Mutating a nanobody against BolA

The target is the cell division protein BolA from Gammaproteobacteria.

Target sequence: MSPEDLQTLLEEKLAHCQVSVDGDGYKYEITVVTDEFEGLNPVKRQQYVYAALNEKITDGSVHAVTIKTYTQAQWAQQQS

Starting nanobody, numbered sequentially rather than by an antibody scheme: QVQLVESGGGLVQAGGSLRLSCAASGFDLIILLSGWYRQAPGKQRELVAAINLDGETKYADFVKGRFTISRGNAKNTVYLQMNSLSVEDTAVYYCATLAYPKEIEYSRLYWGQGTQVTVSS

Folding the sequences together gives this model.
Amino acid sequence: MSPEDLQTLLEEKLAHCQVSVDGDGYKYEITVVTDEFEGLNPVKRQQYVYAALNEKITDGSVHAVTIKTYTQAQWAQQQS
Amino acid sequence: QVQLVESGGGLVQAGGSLRLSCAASGFDLIILLSGWYRQAPGKQRELVAAINLDGETKYADFVKGRFTISRGNAKNTVYLQMNSLSVEDTAVYYCATLAYPKEIEYSRLYWGQGTQVTVSS
Repeated sequence: MSPEDLQTLLEEKLAHCQVSVDGDGYKYEITVVTDEFEGLNPVKRQQYVYAALNEKITDGSVHAVTIKTYTQAQWAQQQS
Repeated sequence: QVQLVESGGGLVQAGGSLRLSCAASGFDLIILLSGWYRQAPGKQRELVAAINLDGETKYADFVKGRFTISRGNAKNTVYLQMNSLSVEDTAVYYCATLAYPKEIEYSRLYWGQGTQVTVSS
């Protein structure tokens, strides 16, 4: 599936999140930015995102994926 | 770096049993999702079983209660107990793991090299 199709799917499933998907249709880098992650440890943030991907990972549509999670403040620091 | 190593495959008579193991090594890992997939020559890879962090399991329809996925006492090991094997179960079995290495601030999907299972009639 295209990075754009995967991004659309994630945007539909993850309310209040900025989602960016980069990739070549086989390998994907997924970035999710939201203040919904406030108070969640890194594992819980990862669980939040992978729940939306689970079916696509399980059925093989997503073969190689990297999932990055940030709050808005963390994302701003990443860019500086 | 994270490595997955499958073991436990081999030759077994129809009706027999095998237990596959998948060990993850590298970093201190949190495993979010682990699965077993299989691929016979000339066929597409297909899901066999999956288990998530909460211990919830999913099985492909062809499993029909014959296989059980589980995690070992060490969180970095996943097993597939395969009972009542038939010739149709002959394939290379791959372990796949979505893991969050604590030293790295993101998760990644990792695959093992595969272990051959051959069921003779």

All structures and binding outcomes here are computed predictions, and none has been checked by experiment.

1. The first mutant has lysine in place of Leu53 in CDR2 and leucine in place of Tyr106 in CDR3. In the parent, Leu53 rests against target Gln47, and Tyr106 against target Thr66 and Lys68. Predicted affinity is lower, so the parent stays. The mutant cannot be placed reliably on BolA, and the effects of the two mutations cannot be separated.

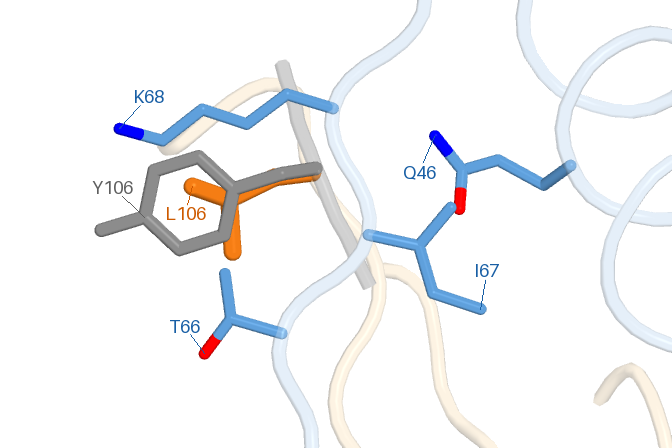
Leucine in place of Tyr106 near target Thr66 and Lys68, with the old side chain gray, the new one orange and target residues blue. Only one of the repeated predictions is pictured each time, with dashes for its possible hydrogen bonds; the text counts only contacts that most of the models share.

2. Arginine goes in place of Ser107, a CDR3 residue that nestles against target Gln46, hydrogen-bonds to it and pairs backbone to backbone with target Ile67. Predicted affinity is far lower, and the mutation is dropped. No dependable binding geometry emerges. Arginine is probably too long for a position where the two backbones come so close.

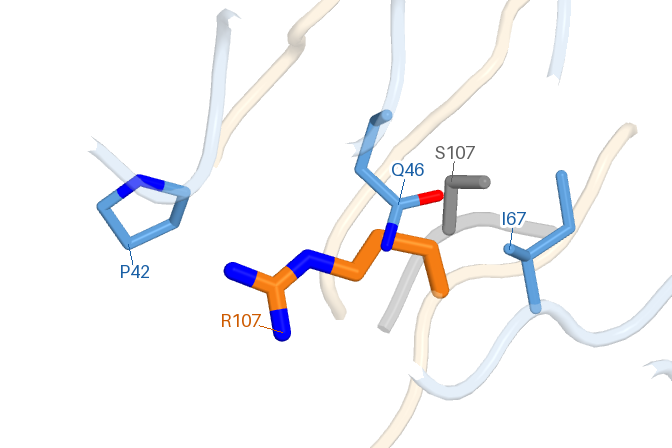
Arginine in place of Ser107, with target Pro42, Gln46 and Ile67.

3. This mutant carries serine in place of Tyr100, which touches target Pro42 and Gln46, and lysine in place of Arg108, which hydrogen-bonds to target Thr66. The pair has lower predicted affinity and is set aside. The modelled complex is too uncertain to show new contacts or to tell which mutation is responsible.

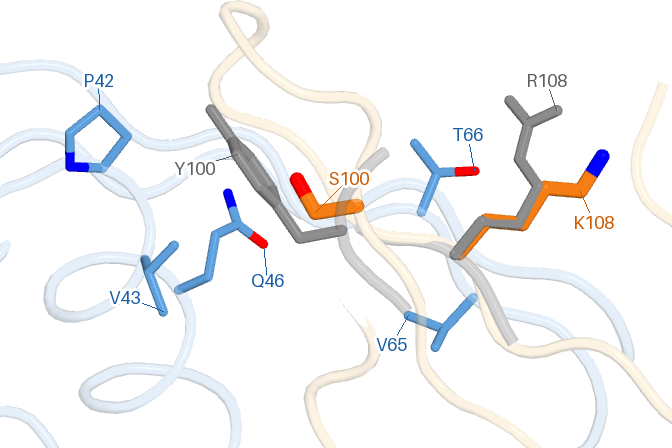
Serine in place of Tyr100 and lysine in place of Arg108, with target Pro42, Gln46 and Thr66.

4. Glycine in place of Tyr100 removes the ring that lies against target Pro42 and Gln46. Predicted affinity is about the same, and the parent is retained. Gly100 makes no lasting contact and binder Tyr106 loses target Thr66, but binder Glu105 gains a backbone hydrogen bond with target Thr69. A more flexible loop may make up for the missing ring by extending the backbone pairing.

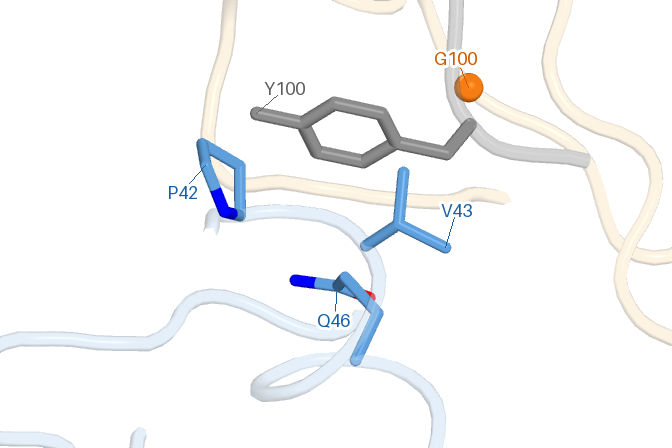
Glycine in place of Tyr100, with target Pro42, Val43 and Gln46.

5. Methionine in place of Ser107 comes with tryptophan in place of Leu109. Ser107 bonds to target Gln46 and Ile67, while Leu109 sits among target Ile57, His63 and Val65 and pairs with the Val65 backbone. Predicted affinity is much lower, and neither mutation is kept. No credible complex is found. Both side chains grow, which may force the paired backbones apart.

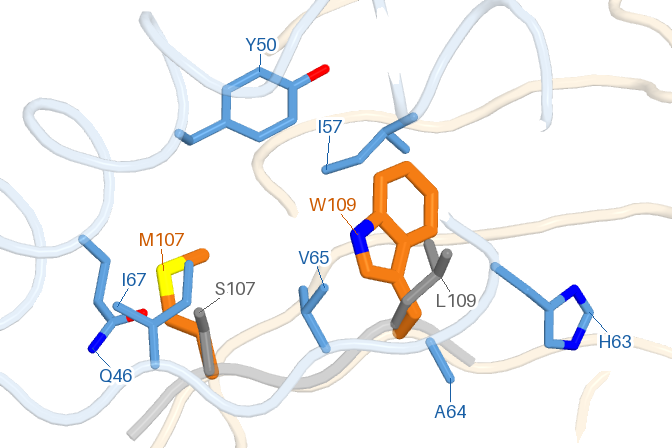
Methionine in place of Ser107 and tryptophan in place of Leu109, with target Gln46, Ile57, His63, Val65 and Ile67.

6. In CDR1, methionine goes in place of Leu33, which leans on target Tyr50. Predicted affinity is higher, and this mutant becomes the parent. Met33 still meets that ring. Elsewhere, binder Lys58 gains a hydrogen bond to target Thr58, and binder Arg45 loses one to target His63. The flexible, unbranched methionine may fit the aromatic surface better and let the nanobody settle a little differently.

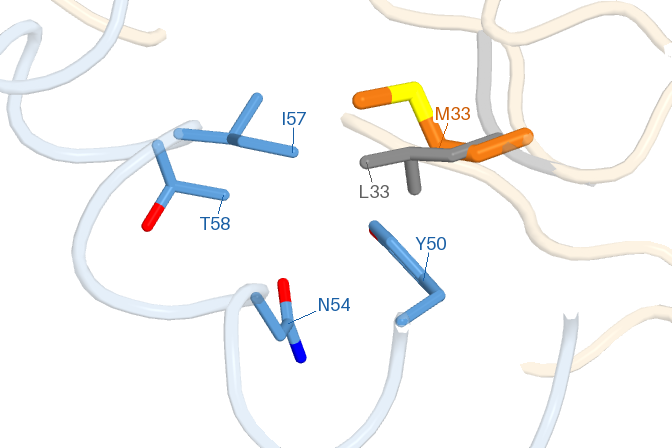
Methionine in place of Leu33, with target Tyr50, Asn54, Ile57 and Thr58.

7. Arginine in place of Ser107 is tried on the new parent, where the serine still hydrogen-bonds to target Gln46 and Ile67. Again predicted affinity is far lower, and serine stays. The mutant has no reliable placement, suggesting that Met33 does nothing to make room at this position.

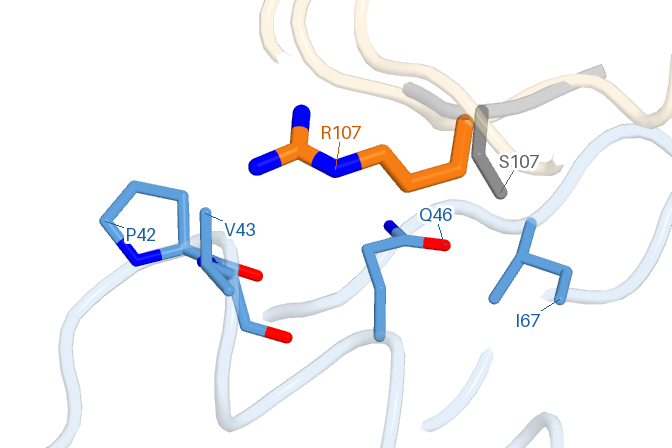
Arginine in place of Ser107, with target Pro42, Val43, Gln46 and Ile67.

8. Valine goes in place of Lys58, the CDR2 residue now hydrogen-bonded to target Thr58. The result is lower predicted affinity, so lysine is retained. Val58 has no persistent contact with BolA. Its short, nonpolar side chain cannot supply the hydrogen bond, which likely accounts for the loss.

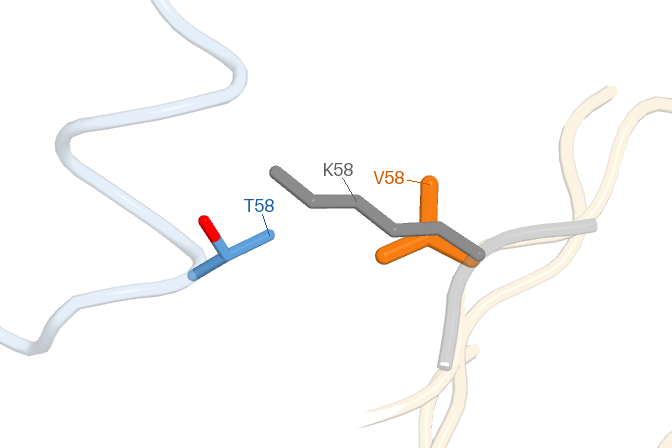
Valine in place of binder Lys58, with target Thr58.

9. This mutant has isoleucine in place of Thr57, a CDR2 residue with no regular partner on the target. Predicted affinity comes out lower, and the parent stands. The new isoleucine also stays off BolA, but neighbouring binder Lys58 loses its bond to target Thr58. The mutation may act indirectly, by changing how that lysine is presented.

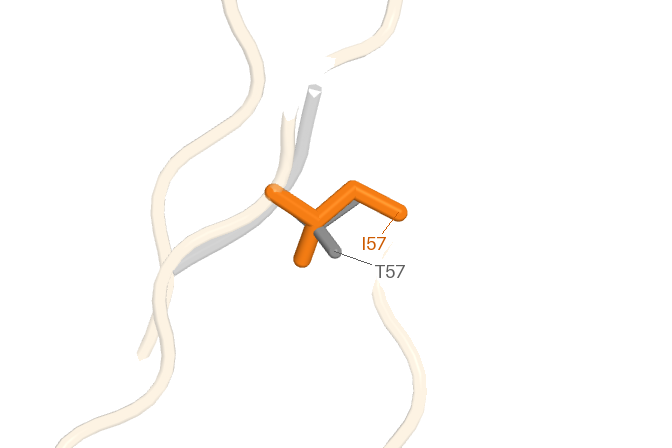
Isoleucine in place of binder Thr57, with the old binder laid onto the new pose and no target residue near enough to draw.

10. Proline goes in place of Ile31, a CDR1 residue that makes no sustained contact with BolA. Predicted affinity is higher, and Pro31 is carried forward. It does not engage the target either, so contacts do not explain the gain. Proline restricts the backbone and might steady the loop in a useful shape.

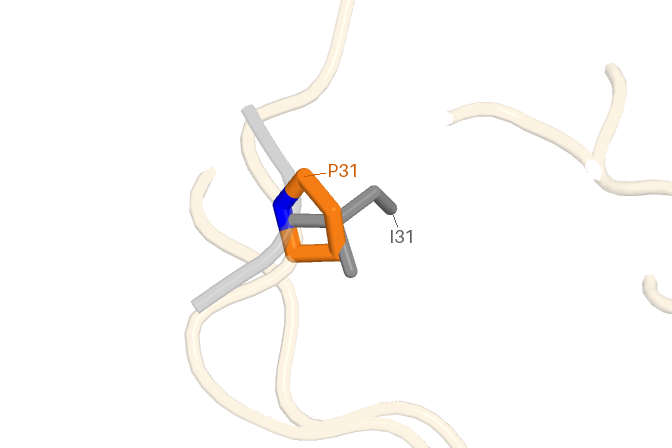
Proline in place of Ile31, with no target residue close enough to show.

11. Four mutations come together: aspartate in place of Asn52, asparagine in place of Glu56, glycine in place of Glu105 and glutamate in place of Arg108. Asn52 only grazes target Tyr50, Arg108 hydrogen-bonds to target Thr66, and the other two have no stable contact. The set gives higher predicted affinity and becomes the parent. Glu108 lies against target Thr66 without the hydrogen bond, and the other new residues form no lasting contact. Altered charge or loop flexibility may help, but no single mutation can be credited.

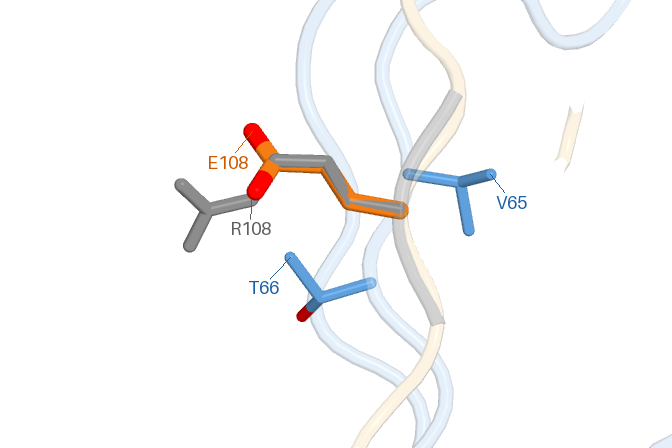
Glutamate in place of Arg108, with target Val65 and Thr66.

12. Valine in place of Ile30 is paired with leucine in place of Ile104. Ile30 touches target Val43, whereas Ile104 has no consistent partner. Predicted affinity is higher, and both mutations are kept. Val30 preserves the nonpolar contact with target Val43, and Leu104 stays free. A smaller side chain seems sufficient at position 30, though the contacts do not reveal why the pair helps.

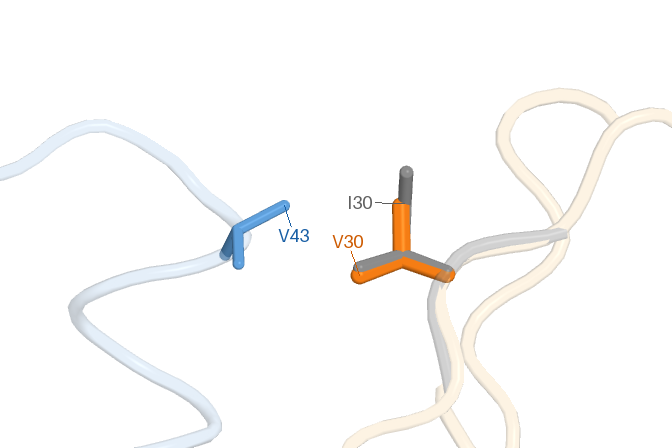
Valine in place of Ile30, with target Val43.

13. Asparagine goes in place of Asp54, which just brushes target Gln47, and arginine in place of Ser107, which bonds to target Gln46 and Ile67. Predicted affinity is far lower, and the mutant is discarded. Its position on BolA is unresolved. Arg107 is the likely cause, since it does comparable damage alone, and the effect of Asn54 remains unknown.

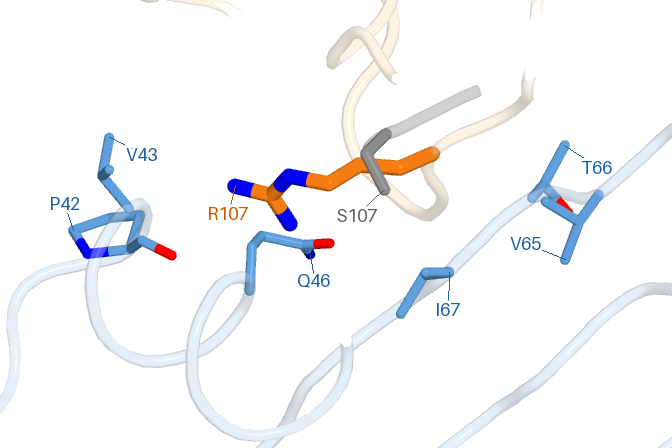
Arginine in place of Ser107, with the mutant laid onto the earlier design's pose near target Pro42, Gln46, Thr66 and Ile67.

14. This mutant has glutamate in place of Asp28 and leucine in place of Pro101, neither of which holds a contact with BolA. Its predicted affinity is higher, and it takes over as parent. The new residues also stay off the target, but binder Leu109 gains close contact with target Val65, as does binder Trp111 with target His63. Removing the proline may let the end of CDR3 seat more snugly, although Glu28 could contribute too.

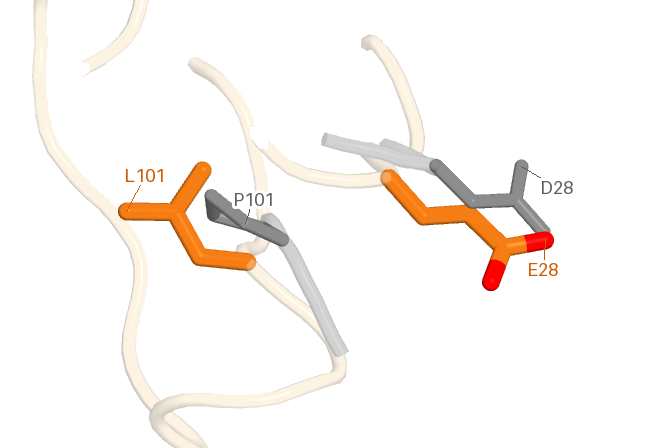
Glutamate in place of Asp28 and leucine in place of Pro101, with no target residue within drawing range.

15. Asparagine goes in place of Leu98, a CDR3 residue lying against target Tyr50 and Ile67. Predicted affinity is much lower, so leucine stays. Asn98 keeps only the Tyr50 contact. Binder Met33 and Tyr37 lose their hold on target Ile57, and binder Leu47 leaves target Thr58. New contacts from binder Leu32 to target Val43 and Gln47, and a salt bridge from binder Asp54 to target Lys44, do not compensate. A polar amide probably suits this hydrophobic patch poorly, shifting the interface.

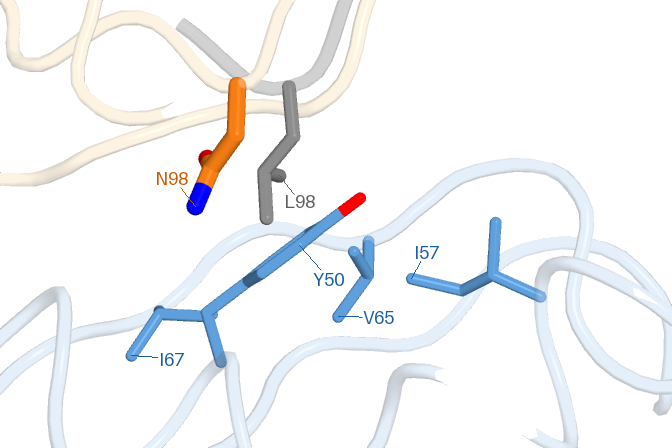
Asparagine in place of Leu98, with target Tyr50, Ile57, Val65 and Ile67.

16. The mutations are isoleucine in place of Leu29, tyrosine in place of Met33, isoleucine in place of Thr57 and leucine in place of Tyr106. Met33 touches target Tyr50 and Ile57, Tyr106 touches target Thr66 and Lys68, and the others lack stable contacts. Predicted affinity is essentially unchanged, and the parent remains. Tyr33 and Leu106 keep the old contacts, and Tyr33 also reaches target Thr58. Binder Lys58 loses its hydrogen bond, as in mutant 9, which shares the mutation at position 57. Gains and losses may cancel.

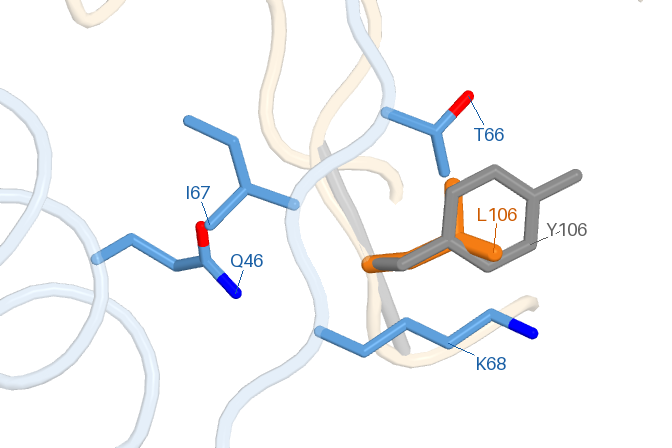
Leucine in place of Tyr106, with target Gln46, Thr66, Ile67 and Lys68.

17. Histidine in place of Leu32 accompanies glutamine in place of Ser107. Leu32 rests on target Gln46, and Ser107 hydrogen-bonds to that residue and to the backbone of target Ile67. Predicted affinity is far lower, and neither mutation is adopted. No trustworthy complex results. Glutamine can form hydrogen bonds, so its size is the likelier problem, though His32 may share the blame.

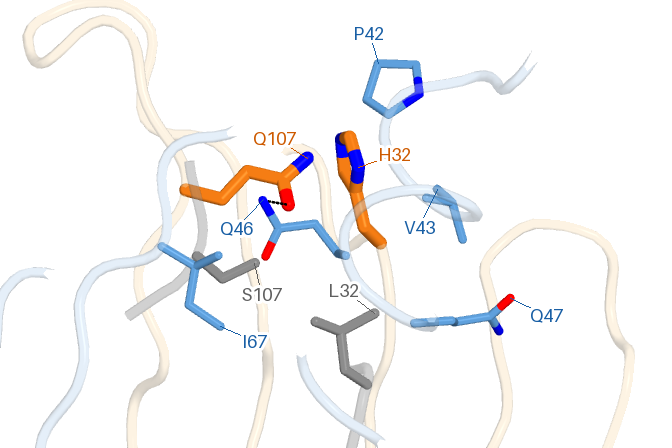
Histidine in place of Leu32 and glutamine in place of Ser107, with target Val43, Gln46, Gln47 and Ile67.

The best design overall is mutant 14, with a confidently modelled interface and far higher predicted affinity than the start. Its new residues are Glu28, Val30, Pro31, Met33, Asp52, Asn56, Leu101, Leu104, Gly105 and Glu108.

Final sequence: QVQLVESGGGLVQAGGSLRLSCAASGFELVPLMSGWYRQAPGKQRELVAAIDLDGNTKYADFVKGRFTISRGNAKNTVYLQMNSLSVEDTAVYYCATLAYLKELGYSELYWGQGTQVTVSS

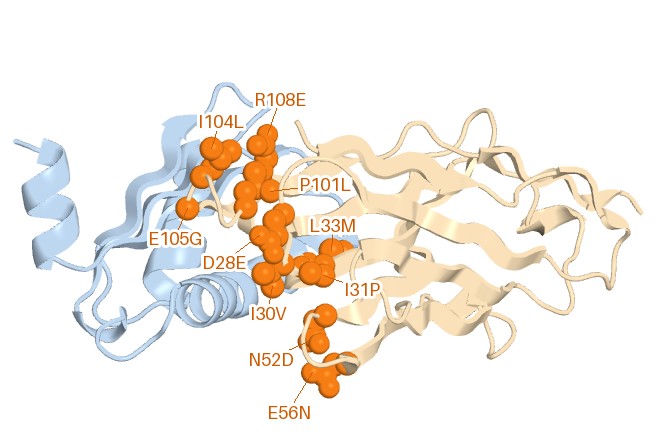
The whole final complex, with BolA pale blue, the nanobody pale orange and side chains that differ from the start as orange spheres.

The predictions favor a binder whose CDR3 runs along the target strand, pairing the backbones of binder Ser107 and Leu109 with target Ile67 and Val65. Position 107 does best with the small, polar serine, which also bonds to target Gln46. Nonpolar side chains are favored around this pairing: Leu98 on target Tyr50 and Ile67, Met33 on target Tyr50 and Ile57, Val30 on target Val43, and Leu109 on target His63 and Val65. Hydrogen-bond donors complete the interface, with binder Lys58 reaching target Thr58, and binder Tyr37 and Trp111 reaching the backbones of target Ile57 and His63.

Binder positions 100, 106 and 108 appear more forgiving, although only position 100 is tested alone. Loop residues away from the target also matter, as Pro31 shows. The predictions argue against a larger side chain at 107, a polar one at 98, and mutations at binder 57 or 58 that cost the hydrogen bond to target Thr58.